The target was a bacterial DUF2867 domain-containing protein with the sequence: MADLPFVDEHVWSVAEPPDVVFARVERYVHAVWVRERRRGIEHLLGTRDPGGFHVAESVPGALLALEGAHRFSRYRLTFLLAADGAGTRVTARTHAAFPGVRGALYRGAVVGTGLHVVVTRRMLRLATVGG

The starting design was a helical minibinder of 64 residues: SLSLEELKQRFASYARARIRARANGDKAAAERALHNMEDVLDAMGFDPLEAVEVLSPYLEEHLN

The two are predicted to dock like this:
Amino acid sequence: MADLPFVDEHVWSVAEPPDVVFARVERYVHAVWVRERRRGIEHLLGTRDPGGFHVAESVPGALLALEGAHRFSRYRLTFLLAADGAGTRVTARTHAAFPGVRGALYRGAVVGTGLHVVVTRRMLRLATVGG
Amino acid sequence: SLSLEELKQRFASYARARIRARANGDKAAAERALHNMEDVLDAMGFDPLEAVEVLSPYLEEHLN
Repeated sequence: MADLPFVDEHVWSVAEPPDVVFARVERYVHAVWVRERRRGIEHLLGTRDPGGFHVAESVPGALLALEGAHRFSRYRLTFLLAADGAGTRVTARTHAAFPGVRGALYRGAVVGTGLHVVVTRRMLRLATVGG
Repeated sequence: SLSLEELKQRFASYARARIRARANGDKAAAERALHNMEDVLDAMGFDPLEAVEVLSPYLEEHLN
């Protein structure tokens, strides 16, 4: 397993049991995966962008981890689910490496600006609240 | 309603404001900027992953 540095984590509470929330997260991740594959056509202009991600680990009701790579970063996004009363506490945890000077500039544009935070918060809402 | 290019410009402006607020230790201003970035992202209508692909190169070019 690649040892990727910790970036951050964000916590979101859902008033549904973990098995229901896990199914929603899986469905969201799958929908994103399909959409990202289709969007690869828009990047046909000479890029070898890996574009995609894969499910690296799945523990039903508890954990779903994604791993992917871009030209300037490698990442692992982990959704951790824990029962919290009748509901679920969902943690989105990000680990990533940004190698080299281009990686450092990319990290500034994504993490340093708050783009990553905004995207992660939106992702948690889309994955857990609606249908 | 704003064009996509105008929305990108506003997103970058709020991102710069957040950077400045954090450098000054102004947590309230940083949080306001973050919320404004969220609002602009909502107005763009992108899926979160689309937003990263569209905005990261733009931010790289326009943060200096």

The binding site was largely helical. A stretch of the target from Leu105 to Arg125 presented nonpolar residues, including Leu115, Val118 and Val119, alongside the basic Arg121, Arg122 and Arg125. A second region contributed Val32, Arg35, Glu36 and Arg39, with Phe53 on a nearby loop.

All structures and binding outcomes described here were computed, and none was measured experimentally. Each mutant was made from, and compared with, the current lead, meaning the best design up to that point. Mutations always refer to the binder.

## R18Y and S56A

In the starting design, Arg18 of helix 1 lay against the target's Thr113 and Gly114 and hydrogen-bonded to the Thr113 backbone. Ser56 of helix 3 touched target Tyr106. Together, R18Y and S56A were predicted to stabilize the complex, and this mutant became the current lead.

Tyr18 lost the hydrogen bond but covered target Gly112, Thr113 and Gly114, while Ala56 stayed against Tyr106. A flat ring may suit the backbone exposed by glycines, and alanine favors a helix, but the contributions could not be separated.

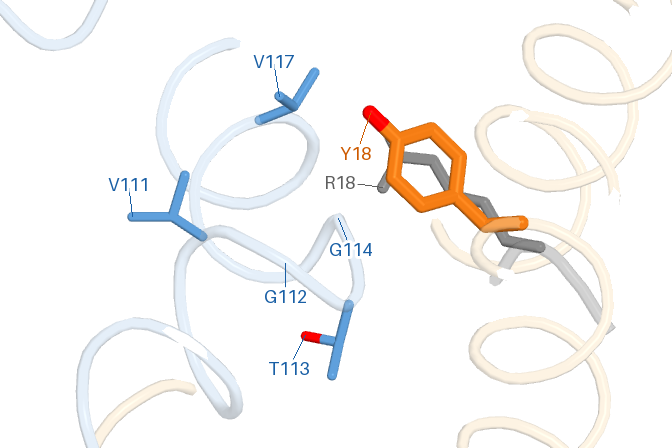
R18Y beside target Gly112, Thr113 and Gly114, with the old side chain gray, the new one orange and target residues blue. Throughout, dashed lines are the polar contacts of just the one model drawn; the text goes by what most predictions agree on, which may be fewer bonds.

## A56I and L59V

Both mutations fell in helix 3, where Ala56 touched target Tyr106 and Leu59 touched target Thr113 and Leu115. Under A56I and L59V, predicted binding was far worse, and neither was kept.

Ile56 reached target Val110 as well as Tyr106, whereas Val59 lost Leu115. Crowding at 56, shorter reach at 59 or the strain of two β-branched residues in a helix could each have been responsible.

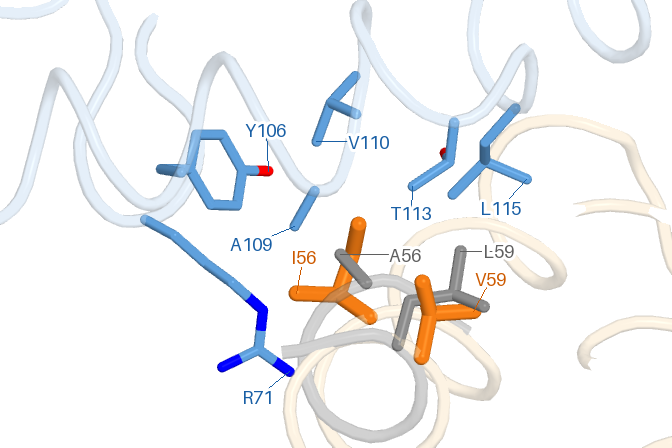
A56I and L59V with target Tyr106, Val110, Thr113 and Leu115.

## P48A

Pro48, at the start of helix 3, rested on target Met123 and Leu126. With P48A, modelled binding stayed about where it was, and the current lead stood.

Ala48 only grazed target Val119. Contacts gained elsewhere, such as binder Asp47 with target Val32, may have offset the loss.

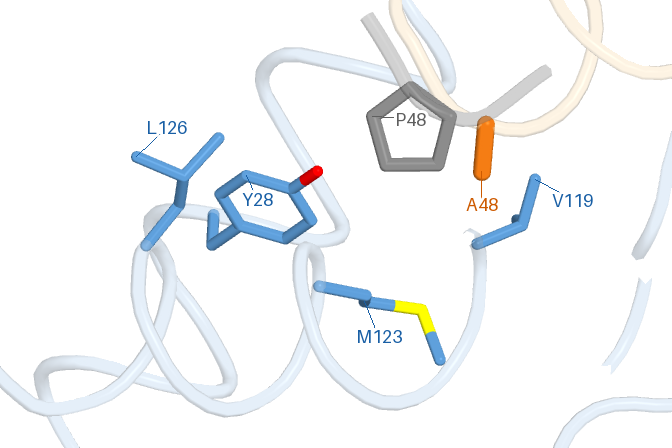
P48A with target Tyr28, Val119, Met123 and Leu126.

## E38R

Glu38 of helix 2 lay against target Val118 and formed a salt bridge with Arg121. Predicted affinity for the E38R mutant fell sharply, and it was set aside.

The mutant could not be placed reliably on the target, so its contacts were unknown. Repulsion between the new arginine and the target's arginines was a likely cause.

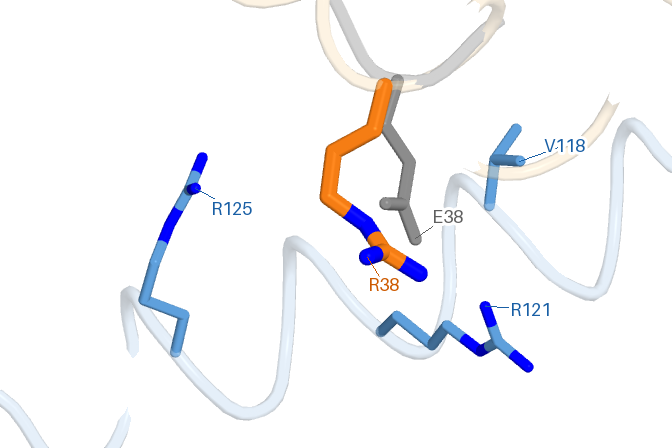
E38R, superimposed on the earlier design's pose, with target Val118, Arg121 and Arg125.

## L49P

Leu49, in the first turn of helix 3, touched target Val32 and Glu36. Applied to this binder, L49P yielded a tighter predicted complex, and it joined R18Y and S56A in the current lead.

Pro49 kept both contacts and added target Phe53, while the salt bridge of binder Glu38 moved from target Arg121 to Arg125. Proline is well tolerated in a helix's first turn, where it may have stiffened the backbone while offering a compact nonpolar surface.

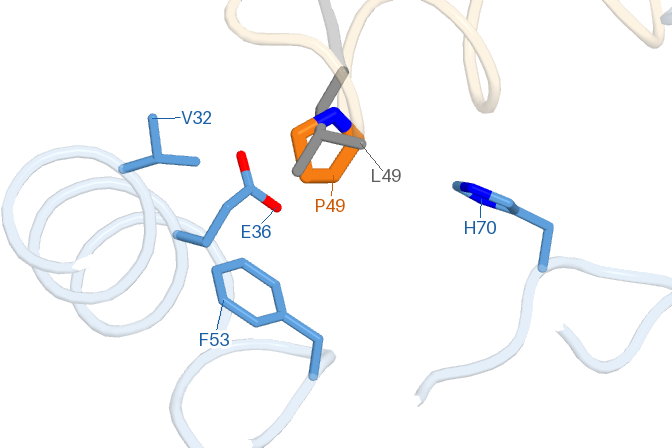
L49P with target Val32, Glu36, Phe53 and His70.

## N24D and E60L

Asn24 of helix 1 had no lasting contact with the target, and Glu60 of helix 3 touched target Ala109. N24D and E60L left the computed stability of the complex essentially unchanged, and were not carried forward.

Asp24 likewise found no partner, while Leu60 added target Leu105. That extra contact may have been too peripheral to matter.

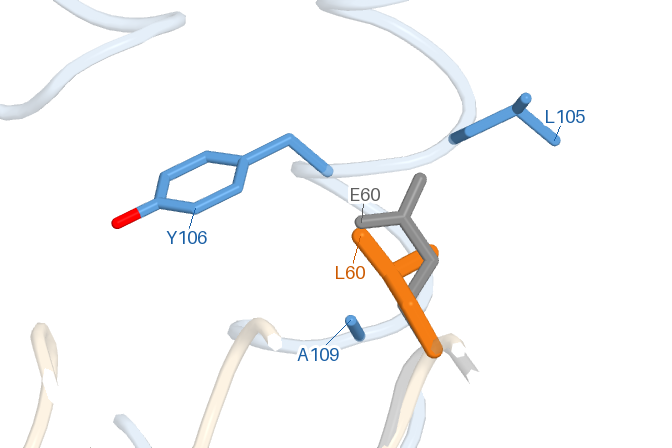
E60L with target Leu105, Tyr106 and Ala109.

## L34Y and P48D

Leu34 of helix 2 sat on target Val117 and Val118, and Pro48 now sat on target Val119 and Met123. Under L34Y and P48D, modelled binding was much worse, and the current lead was retained.

Tyr34 hydrogen-bonded to target Arg121 but left Val117, and binder Glu31 lost its salt bridge to Arg121. Asp48 gained a hydrogen bond to target Tyr28 and a salt bridge to Arg122. The new bonds may not have repaid the cost of placing polar groups against nonpolar surface, though neither mutation could be singled out.

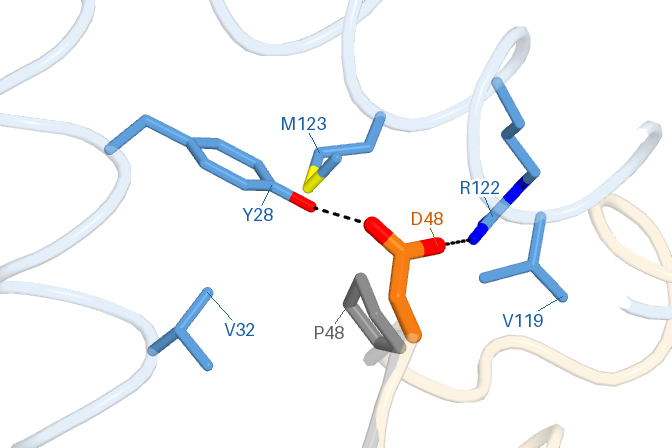
P48D with target Tyr28, Val119, Arg122 and Met123.

## E38L

In the current lead, Glu38 touched target Val118 and Arg121 and paired with Arg125. With E38L, predicted binding dropped steeply, so glutamate was kept.

The binder shifted, leaving Leu38 against target Arg122 and breaking contacts made by its own Phe11 and Tyr18. Since a neutral residue had now fared badly as well as a positive one, the negative charge probably helped to position the binder.

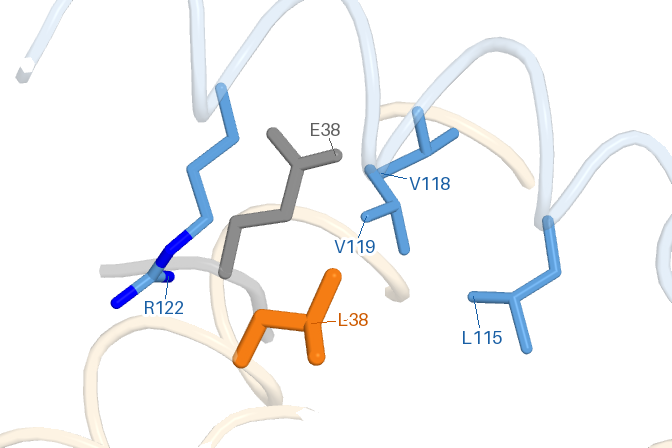
E38L with target Leu115, Val118, Val119 and Arg122, the old binder superimposed on the new pose.

## A15Y and L41I

Ala15 of helix 1 only brushed target Thr113, whereas Leu41 of helix 2 spanned target Val118, Val119 and Arg122. Predicted affinity for the mutant carrying A15Y and L41I was far lower, and it was discarded.

Tyr15 settled against Thr113, but Ile41 kept only Arg122, and binder Phe11 and Leu34 both lost Val118. The bulky tyrosine may have propped the interface open, or isoleucine's branching may have fitted the valines poorly.

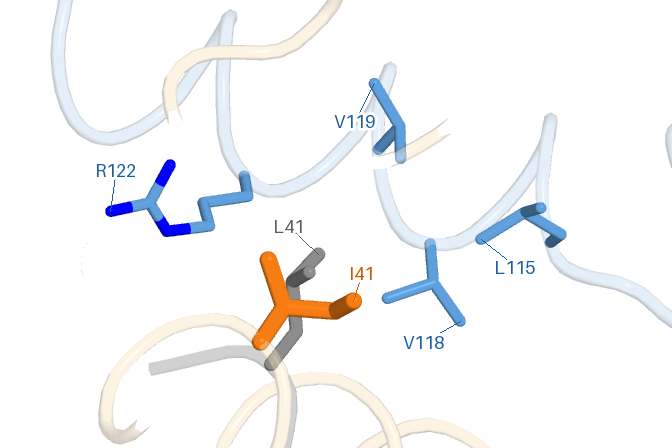
L41I with target Leu115, Val118, Val119 and Arg122.

## L34V

The next mutation, L34V, shortened the helix 2 side chain that covered target Val117 and Val118. It yielded a looser predicted binder and was not adopted.

Val34 touched target Val117 and Arg121 but missed Val118, as did binder Phe11. Leucine's length and shape appeared suited to bridging both valines, which neither valine nor tyrosine had done.

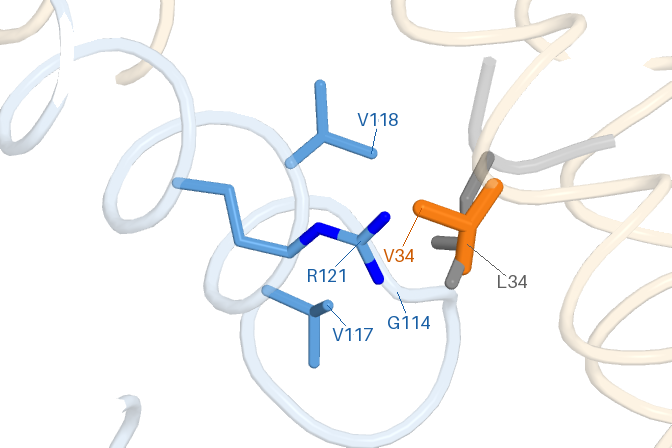
L34V with target Gly114, Val117, Val118 and Arg121.

## E60L

Glu60, which lay against target Ala109, was next mutated alone. E60L left the modelled complex about as stable as before, and the current lead stood.

Leu60 again added target Leu105. The agreement with the earlier double mutant suggested that this contact was worth little and that N24D had masked no benefit.

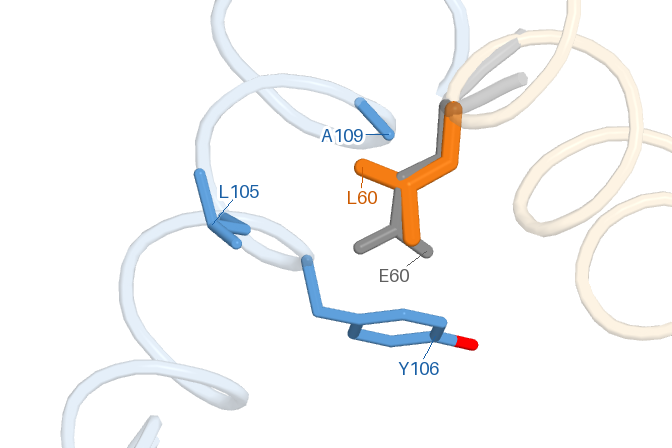
The single mutation E60L with target Leu105, Tyr106 and Ala109.

## L41F and G45N

Leu41 contacted target Val118, Val119 and Arg122, while Gly45, in the following loop, scarcely reached Arg122. Under L41F and G45N, predicted binding was largely unaffected, and neither was retained.

Phe41 preserved leucine's contacts and Asn45 hydrogen-bonded to Arg122, but binder Phe11 and Leu34 lost Val118. Position 41 thus seemed to accept a larger nonpolar residue, with gains and losses perhaps cancelling.

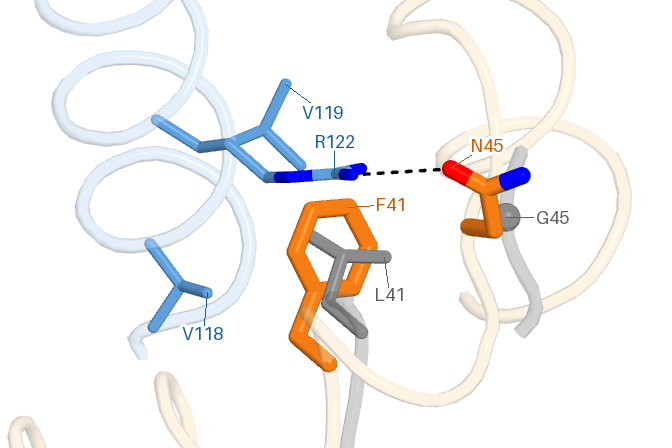
L41F and G45N with target Val118, Val119 and Arg122.

## F46V

Phe46, in the loop between helices 2 and 3, formed a hydrogen bond from its backbone to target Arg122. With F46V, computed binding held roughly steady, and the current lead was unchanged.

Val46 made the same bond, as might be expected of an interaction that does not use the side chain.

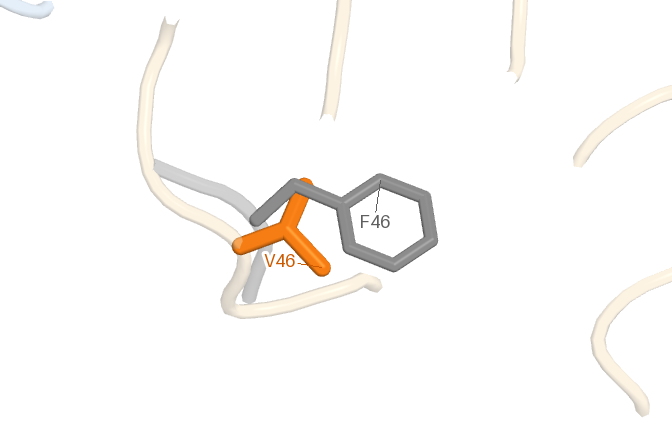
F46V, with no target residue near enough to be drawn.

## Y18F and F46Y

Tyr18 lay over target Thr113 and Gly114, and Phe46 met target Arg122 through its backbone. Predicted affinity with Y18F and F46Y stayed about the same, and the pair was not carried forward.

Both new residues kept those contacts. This suggested that the ring at position 18 could do its work without the hydroxyl, and again that position 46 was permissive.

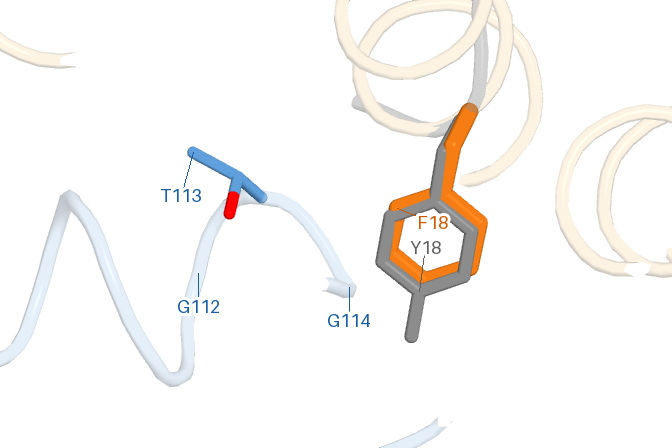
Y18F with target Gly112, Thr113 and Gly114.

## E50D and L63M

Glu50 of helix 3 formed a salt bridge with target Arg39, although it lay near the like-charged Glu36. Leu63, in the binder's tail, touched target Thr113. Applied together, E50D and L63M yielded a weaker predicted binder, which was set aside.

Asp50 paired with target Arg37 and Arg38 instead, Met63 made only glancing contact with Thr113, and binder Phe46 lost its hydrogen bond. Either the shorter acid's change of partners or the looser tail could have accounted for the decline.

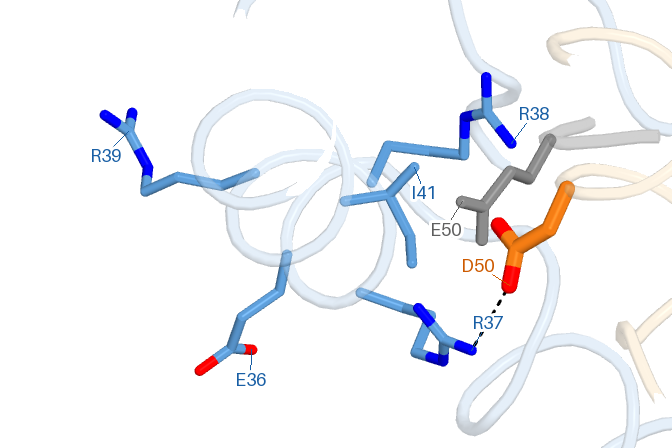
E50D with target Glu36, Arg37, Arg38 and Arg39.

## L41Q and P57V

Leu41 rested on target Val118, Val119 and Arg122, whereas Pro57 of helix 3 had no consistent partner. L41Q and P57V were predicted to destabilize the complex and were not kept.

Gln41 touched the same residues as leucine, and Val57 just reached target Arg71, so these contacts alone did not explain the result. Burying a polar amide against valines may have been costly, as may the loss of salt bridges from binder Glu53 to target Arg39 and Arg48.

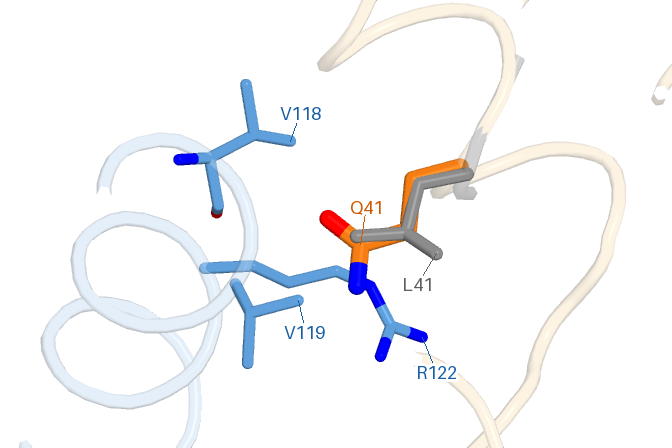
L41Q with target Val118, Val119 and Arg122.

## The final design and the target's preferences

The best design carried R18Y, S56A and L49P. Its interface was modelled with confidence, and its predicted binding was far better than that of the starting design. Its sequence was: SLSLEELKQRFASYARAYIRARANGDKAAAERALHNMEDVLDAMGFDPPEAVEVLAPYLEEHLN

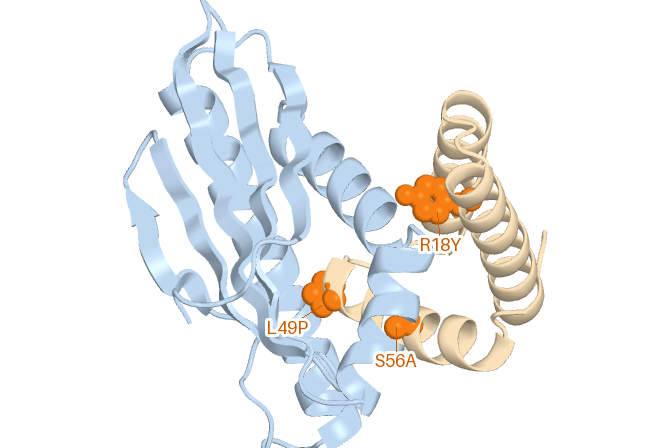
The whole final complex, with the target pale blue, the binder pale orange and side chains that differ from the start as orange spheres.

The predictions favored a nonpolar binder face, formed by Phe11, Leu34, Met37, Leu41, Leu55 and Leu59, over the target surface from Thr113 to Val119. Leucine was preferred at 34, and leucine or phenylalanine suited 41. Around this core, they favored an aromatic ring at 18 together with alanine at 56, and proline at 49 against target Val32 and Phe53. The binder's Glu31, Glu38, Asp42, Asp47, Glu50 and Glu53 paired with target arginines, and the evidence for needing an acid was strongest at 38.

Binder positions 24, 46 and 60 tolerated the substitutions tried, as did 48 with alanine, but none brought a predicted gain. The predictions argued against removing or reversing the charge at 38 and against shortening Leu34. With less certainty, because the mutations came in pairs, they also disfavored bulk at 15, β-branched residues at 41, 56 or 59, polar groups at 34, 41 or 48, and the combination of E50D and L63M. Overall, they favored preserving the nonpolar fit and its flanking acids over adding hydrogen bonds at their expense.